# Nanobody design against a thiol:disulfide interchange protein

The target was a thiol:disulfide interchange protein from Gammaproteobacteria.

Target sequence: MKKFALLCFTFIMSTFAHAADFKEGTDYFVVSKVASKKPEVVEYFSFLCPSCYRFEPLVNNLKKTLPSDVTFRKSHTESLGGKVGTELVKAYSLSKLLKSNDVMVPKIFQAIHVTRMPIASMDDIKPLFMDAGISEKKFNAGVKSFKLKRMVNQMRQDNKRFRITGVPTFIINGKYQVNNQKITSEEQFDKLVNYLVQLKD

Starting nanobody, numbered sequentially along the chain: QVKLEESGGGLVQAGRSLRLSCAASEHFSYLLELGWFRQAPGKERESVAVIDNFEQKISYADSVKGRFTISRDNAKKTLYLQMNSLKPEDTAVYYCAAKSIFNPSLWSWGQGTQVTVSS

Co-folded model of the target and the binder:
């Protein structure tokens, strides 16, 4: 008699398990045993890279979603374009040194991918900085500065440490590499990166 | 997996105009390419007008240059094809298509809208 010791528990089960379902080896890879001291997102990129340019709207939106204690930075690789790649590391580093990267990054991407401006050296980059309101004197002083040389060397070591061979590459907390092939939407990308910045061993 | 829905097709006399619309489910910022294709009976699907969103170029098929204009409204996530001076050979199913930056090797397609140009 009475078979309703009714455990209508089933539909509750379907709604309580909303943990992020990101998996190592699928959605991200572990590329270092040692996490960074502070939470960070690093994009390894090149101005020559078409995919890096196409990801700029995604990256700019991501920066708005990061917690305030999480830093974001770009690191320019030299693996594309030979000598031009090296000059572009200088160009990016100079934009950071002069606190003009918010204007200069899109200008340089557009010069390369939209207007197809020939770039062989920093002399070709100088007009872009001047168009952004940076004086020739300030540009020339920045180019010769010891601080720029140090920034370029740090970028080289940073890229070498993670053996950056393809761009864009996203490294979270110096430990987790995003699997770009598994990104299907802006929402998924933002959720994955924010998950990884908080991930504990 | 952008979702695309065309509208504005129909029967129209040669020499007249028609405007197609396509509603997209995603912001155009995350679309690499977006455009219009068509497939006439017994023929392969061909590009009509395509926007390269990042290189900021528009390409038209030679057969429609000067008669068709692609445009968009980013706020409404809507792509348009203005078709002027229509000819019977423009008769086809017209498809809205886009490539996402997340899957740049594959087109996503709408269901298509029939355009029939009578002589």
């Amino acid at each position: 008699m009475k078979k309703f010791a009714l455990l209508c528990f089933t539909f509750i089960m379907s709604t309580f398990a909303h943990a992020a379902d990101f998996k190592e080896g699928t959605d991200y890879f572990v590329v270092s045993k040692v996490a960074s001291k502070k939470p960070e997102v690093v994009e390894y990129f090149s101005f020559l890279c078409p995919s890096c340019y196409r990801f700029e709207p995604l990256v700019n939106n991501l920066k708005k979603t990061l917690p305030s204690d999480v830093t974001f930075r770009k690191s320019h690789t030299e693996s594309l374009g030979g000598k031009v790649g090296t000059e572009l590391v200088k160009a990016y580093s100079l934009s950071k040194l002069l606190k003009s990267n918010d204007v200069m990054v899109p200008k340089i991407f557009q010069a390369i991918h939209v207007t197809r401006m020939p770039i062989a050296s920093m002399d070709d980059i100088k007009p872009l900085f001047m168009d952004a309101g940076i004086s020739e004197k300030k540009f020339n002083a920045g180019v010769k500065s010891f601080k720029l040389k140090r920034m370029v060397n740090q970028m080289r070591q940073d890229n070498k440490r993670f053996r950056i061979t393809g761009v864009p590459t996203f490294i979270i907390n110096g430990k987790y590499q995003v699997n770009n092939q598994k990104i299907t939407s802006e929402e998924q990308f933002d959720k994955l990166v924010n998950y990884l910045v908080q991930l504990k061993d | 997996q952008v979702k695309l829905e065309e509208s504005g097709g129909g029967l129209v006399q040669a020499g007249r105009s028609l405007r197609l619309s396509c509603a997209a489910s995603e912001h155009f910022s995350y679309l690499l390419e977006l455009g219009w294709f068509r497939q006439a009976p017994g023929k392969e699907r061909e590009s009509v007008a395509v926007i390269d969103n990042f290189e900021q170029k528009i390409s038209y098929a030679d057969s429609v240059k000067g008669r068709f204009t692609i445009s968009r409204d980013n706020a409404k996530k809507t792509l348009y094809l203005q078709m002027n001076s229509l000819k019977p050979e423009d008769t086809a199913v017209y498809y809205c298509a886009a490539k996402s930056i997340f899957n740049p090797s594959l087109w996503s397609w709408g269901q298509g809208t029939q355009v029939t140009v009578s002589s």

All structures and binding changes described here were predicted by computer, not measured.

Round 1. The nanobody's Tyr30, in CDR1, was changed to Arg. The tyrosine had rested against the target's Pro57, Leu58 and Glu186. Predicted affinity fell sharply, and the starting design remained the baseline. No reliable binding arrangement emerged for the variant. Arginine might have paired with the glutamate, but a flexible, charged side chain was probably a poor substitute for a ring covering proline and leucine.

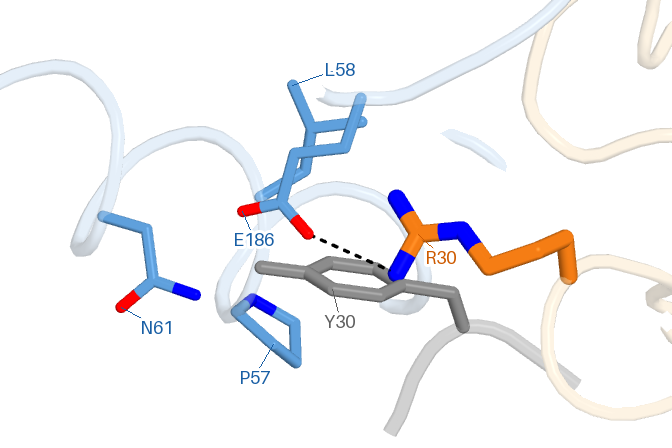
Tyr30 to Arg, with the old side chain in gray, the new one in orange, and target residues Pro57, Leu58, Asn61 and Glu186 in blue. Here and below, any dashes link polar atoms that lie close in one sampled model; the text follows the consensus of the predictions, so the two can differ.

Round 2. In CDR3, Asn103, which had no consistent contact with the target, was swapped for Arg. The variant was predicted to bind better and became the baseline. Arg103 formed hydrogen bonds to the backbone of target Gln181 and Ile183, while the neighboring nanobody residue Phe102 picked up a contact with target Phe55. Arginine is long and ends in several hydrogen-bond donors, so it likely reached backbone carbonyls that asparagine could not.

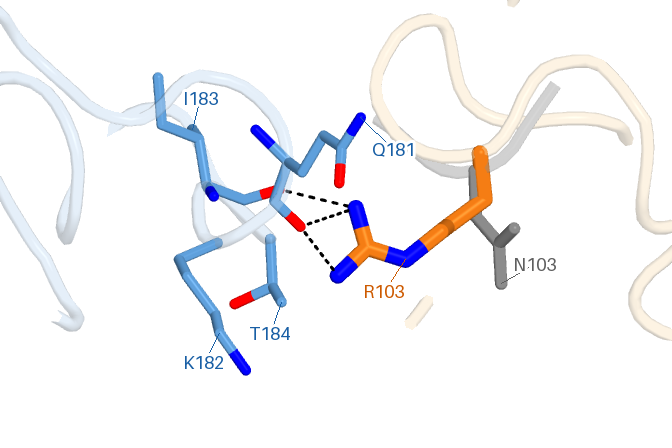
Asn103 to Arg, shown with target Gln181, Lys182, Ile183 and Thr184.

Round 3. The swap was Phe102 to Thr, in CDR3. The phenylalanine had been nestled among target Phe55, Leu58, Ile183, Thr184 and Ser185. Predicted affinity was far lower, and the baseline stood. The nanobody could no longer be placed on the target with confidence. Small, polar threonine presumably left much of this partly hydrophobic patch uncovered.

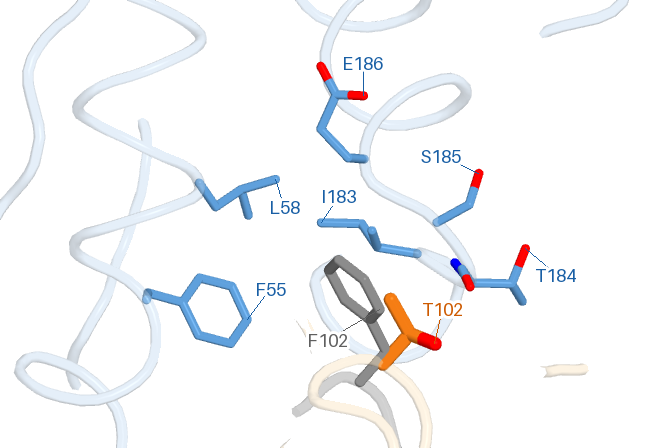
Phe102 to Thr, overlaid on the baseline pose, with target Phe55, Leu58, Ile183, Thr184, Ser185 and Glu186.

Round 4. Ser29, a CDR1 residue touching target Pro57, was replaced with Ala. Predicted affinity was essentially unchanged, so the serine stayed. Alanine made the same contact with the proline, which suggested that the hydroxyl contributed little and either small side chain would serve.

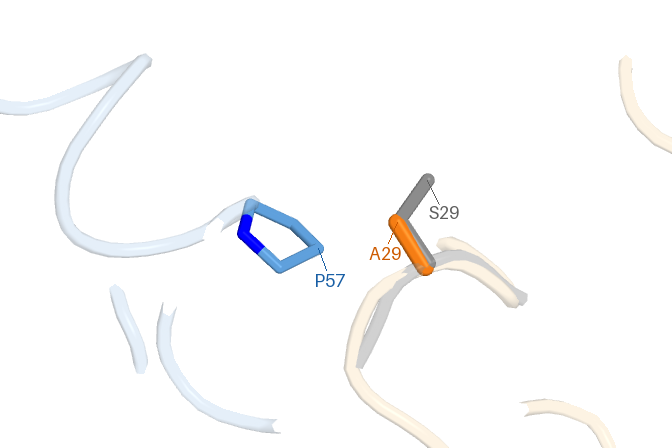
Ser29 to Ala, beside target Pro57.

Round 5. Also in CDR1, Glu33 was changed to Ser. The glutamate had no steady partner on the target. The variant was predicted to bind about as well as the baseline and was not carried forward. Serine found no partner either, so the negative charge here seemed to matter little.

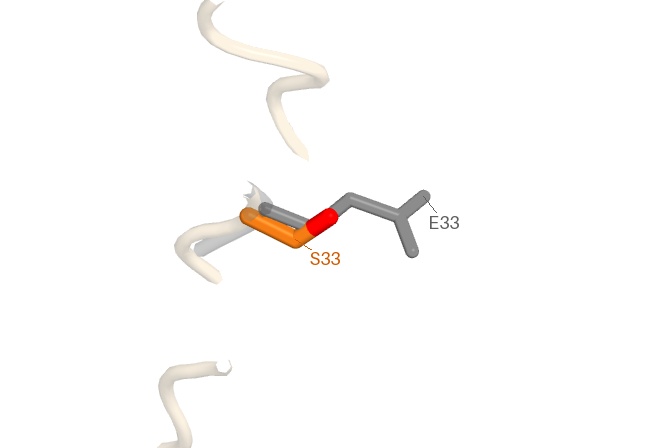
Glu33 to Ser, with no target residue near enough to be drawn.

Round 6. The swap was Phe54 to Lys, in CDR2. The ring had lain against target Tyr53, Arg54 and Pro57, and the residue also shared a backbone hydrogen bond with Tyr53. This was predicted to diminish binding, and the baseline was kept. Lys54 lost those contacts and sat near the positive charge of target Arg116. Elsewhere, nanobody Ser29 and Gln56 lost their contacts, while nanobody Glu26 met target Ser185 and Glu186, as though the binder had shifted. Lost ring packing and charge repulsion were both plausible causes.

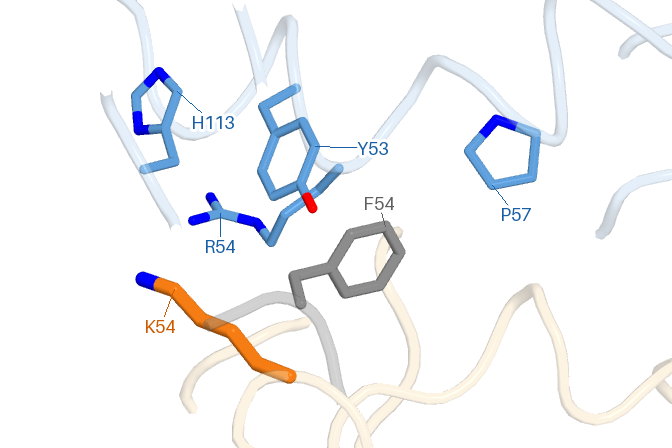
Phe54 to Lys, shown with target Tyr53, Arg54, Pro57 and His113.

Round 7. Asn53, a CDR2 residue with no lasting target contact, was swapped for Pro. Predicted affinity fell, and the asparagine was retained. Proline made no steady contact either, and nanobody Phe102 gained one with target Glu186, so the contacts did not explain the loss. Proline restricts the backbone and lacks an amide hydrogen, which may have disturbed the loop carrying the nanobody's Phe54.

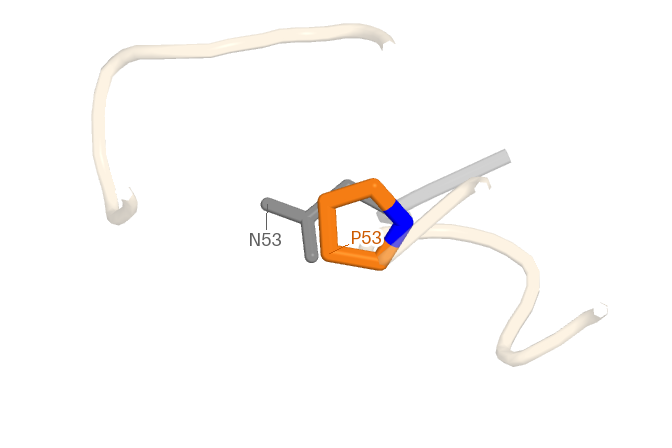
Asn53 to Pro, with no target residue close enough to appear.

Round 8. Two swaps were made together, Phe54 to Trp in CDR2 and Phe102 to Val in CDR3. The first phenylalanine had covered target Tyr53, Arg54 and Pro57, and the second target Phe55, Leu58 and Ile183 through Ser185. The variant was predicted to bind much worse, and neither swap was kept. It gave no dependable model of the complex. Valine resembles in size the threonine of round 3, so shrinking position 102 was a plausible cause, but the effect of the tryptophan could not be separated from it.

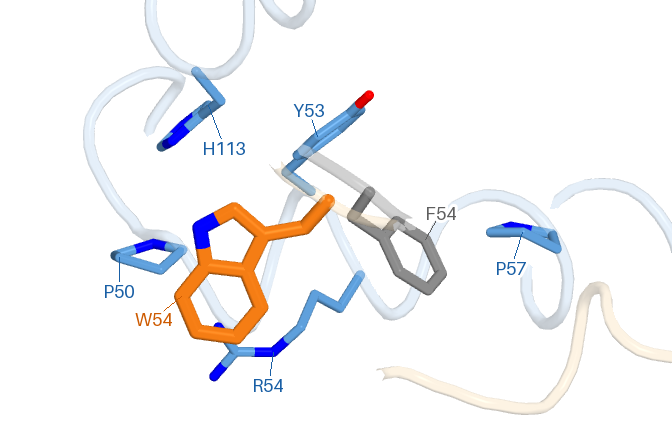
Phe54 to Trp, overlaid on the baseline pose, with target Pro50, Tyr53, Arg54, Pro57 and His113.

Round 9. The nanobody's Phe54, with its ring against target Tyr53, Arg54 and Pro57, was changed to Asp. Predicted affinity was lower, leaving the baseline as it was. The aspartate formed a salt bridge with target Arg54 but gave up the packing and the backbone hydrogen bond to Tyr53. Nanobody Gln1 and Glu26 also made new contacts along target Thr184 to Glu186. With both charges now tried, the likelier lesson was that this site valued the nonpolar ring above an ion pair.

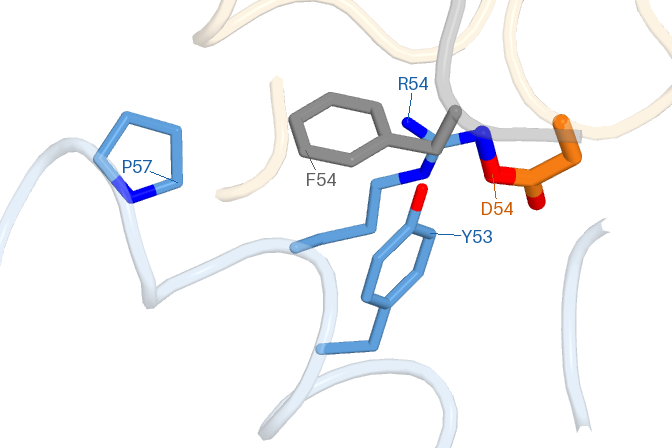
Phe54 to Asp, shown with target Tyr53, Arg54 and Pro57.

Round 10. In CDR3, Ile101 was replaced with Trp. The isoleucine had fitted against target Arg54 and Phe55. Predicted affinity fell steeply, and the baseline held. The variant settled into no convincing position on the target. Both side chains are hydrophobic, so the likely problem was shape, with the broad, rigid indole too large for the space isoleucine had occupied.

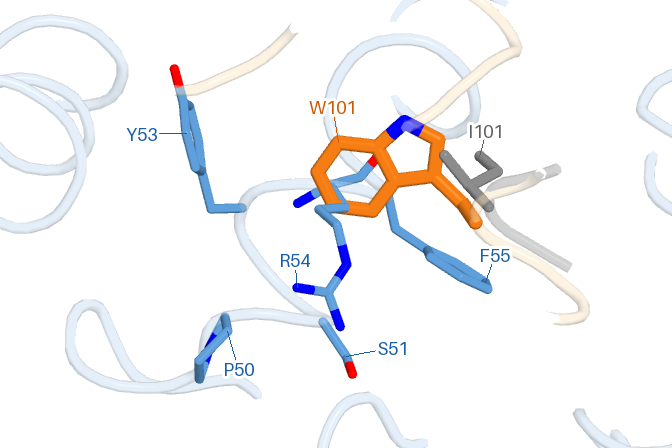
Ile101 to Trp, overlaid on the baseline pose, with target Pro50, Ser51, Tyr53, Arg54 and Phe55.

Round 11. The swap was Lys57 to Arg, in CDR2, where the lysine had sat close to the similarly charged target Arg116. It was predicted to boost binding and entered the baseline. Arg57 still faced that positive charge, but now packed against Arg116 and hydrogen-bonded to the backbone of target Val114. Nanobody Tyr30 gained a hydrogen bond to target Glu186, although Phe102 lost touch with target Phe55 and Arg103 with target Gln181. Flat guanidinium groups can stack despite their like charges, and such packing, together with the new hydrogen bonds, may have outweighed the losses.

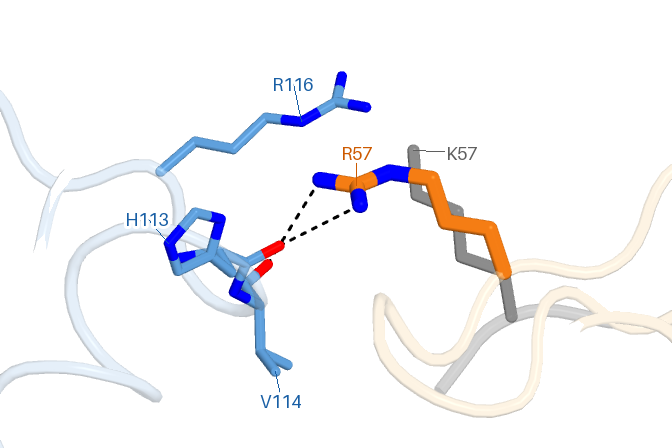
Lys57 to Arg, shown with target His113, Val114 and Arg116.

Round 12. This round combined Leu32 to Trp in CDR1 with Arg57 to Leu in CDR2. The leucine had touched target Arg54, and the arginine had engaged target Val114 and Arg116. Predicted affinity was much lower, and both swaps were discarded. The binding geometry became too uncertain to read contacts from. Tryptophan may have crowded position 32, and a leucine side chain at 57 could not donate a hydrogen bond, but either or both could have been responsible.

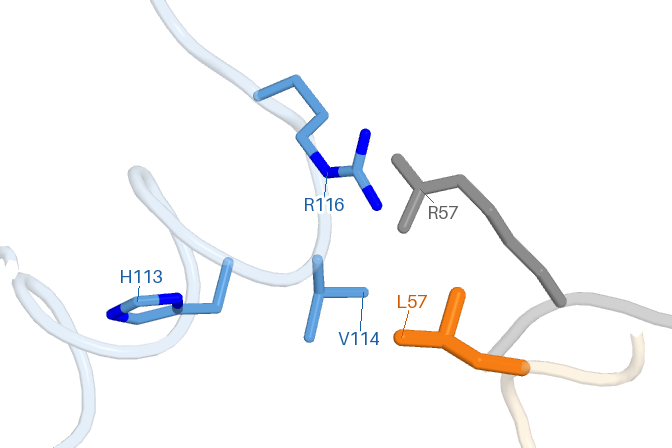
Arg57 to Leu, shown with target His113, Val114 and Arg116.

Round 13. Two adjacent CDR1 swaps were made, Leu32 to Ile and Glu33 to Val. The leucine had leaned on target Arg54, while the glutamate had no regular contact. Predicted affinity rose, and both swaps joined the baseline. Ile32 kept the contact with target Arg54, Val33 made none, and nanobody Arg103 regained its hydrogen bond to the backbone of target Gln181. The local contacts did not account for the gain. The two beta-branched residues may have steadied the nanobody's own structure, though neither was tested alone.

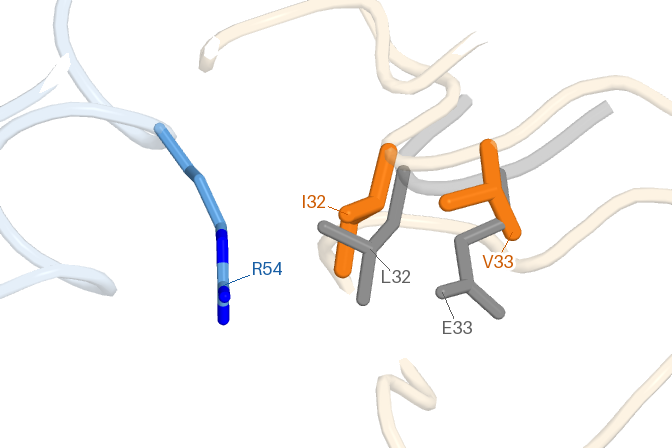
Leu32 to Ile and Glu33 to Val, shown with target Arg54.

Round 14. The swap was Phe54 to Tyr, adding a hydroxyl to the CDR2 ring that lay on target Tyr53, Arg54 and Pro57. The variant was predicted to bind worse, so phenylalanine stayed. Tyrosine preserved all the earlier contacts and added a hydrogen bond to the backbone of target Arg54, so the contacts alone gave no reason for the decline. Stripping water from the hydroxyl may have cost more than the new bond repaid.

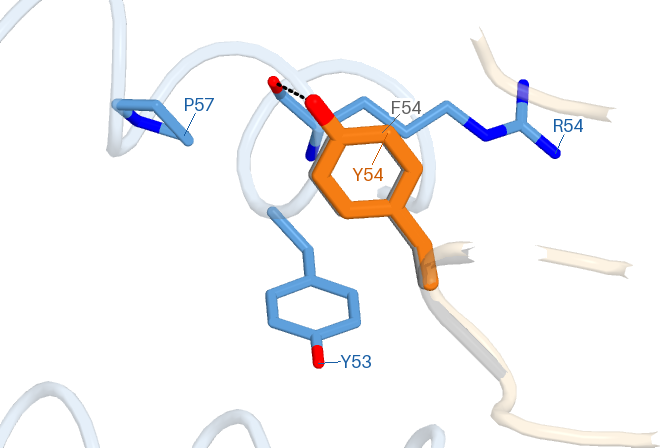
Phe54 to Tyr, shown with target Tyr53, Arg54 and Pro57.

Round 15. The swaps were Arg57 to Trp in CDR2 and Phe102 to Trp in CDR3. The arginine had contacted target Val114 and Arg116, and the phenylalanine target Leu58 and Ile183 through Ser185. Together they were predicted to diminish binding greatly, and the baseline was unchanged. No trustworthy complex was obtained. Extra bulk at either site, or loss of the arginine's hydrogen bond, could have been the cause.

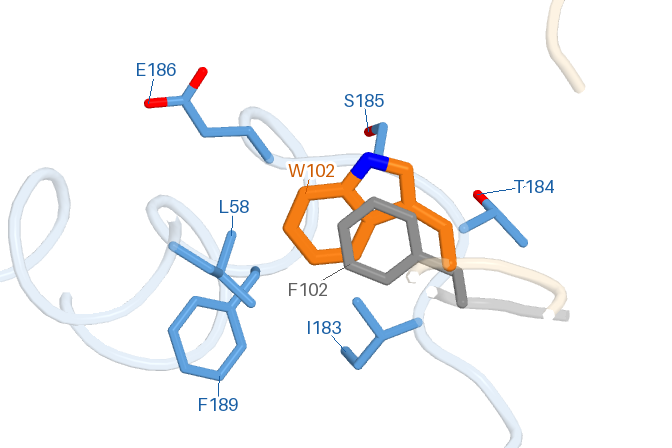
Phe102 to Trp, overlaid on the baseline pose, with target Leu58, Ile183, Thr184, Ser185, Glu186 and Phe189.

The best design overall came from round 13 and carried Leu32 to Ile, Glu33 to Val, Lys57 to Arg and Asn103 to Arg. Its interface was modelled with confidence, and its predicted affinity was far higher than that of the starting nanobody.

Final sequence: QVKLEESGGGLVQAGRSLRLSCAASEHFSYLIVLGWFRQAPGKERESVAVIDNFEQRISYADSVKGRFTISRDNAKKTLYLQMNSLKPEDTAVYYCAAKSIFRPSLWSWGQGTQVTVSS

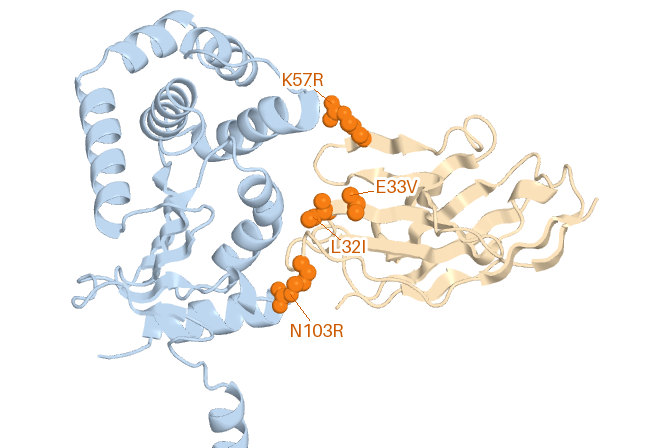
The whole final complex, with the target in pale blue, the nanobody in pale orange and the side chains that differ from the start as orange spheres.

Against this target, the predictions favored three aromatic residues on the nanobody. Tyr30 covered target Pro57 and Leu58 and, in the final design, hydrogen-bonded to target Asn61 and Glu186. Phe54 lay across target Tyr53, Arg54 and Pro57, and Phe102 met target Leu58 and Ile183 through Ser185. Medium-sized aliphatic side chains suited nanobody positions 32 and 101, beside target Arg54. Arginines were favored at 57 and 103, where they reached the target backbone at Val114 and at Gln181 and Ile183. The nanobody's Glu55 salt bridge to target Arg116 and its Gln56 contact with target Val114 were also present, but were never varied.

The predictions argued against charged or small replacements for the rings, a hydroxyl on the ring at 54, proline at 53 and tryptophan at 101. Tryptophan elsewhere appeared only in double swaps, all with much lower predicted affinity. Overall, the favored approach was to preserve the existing rings and add hydrogen bonds to the target backbone around them.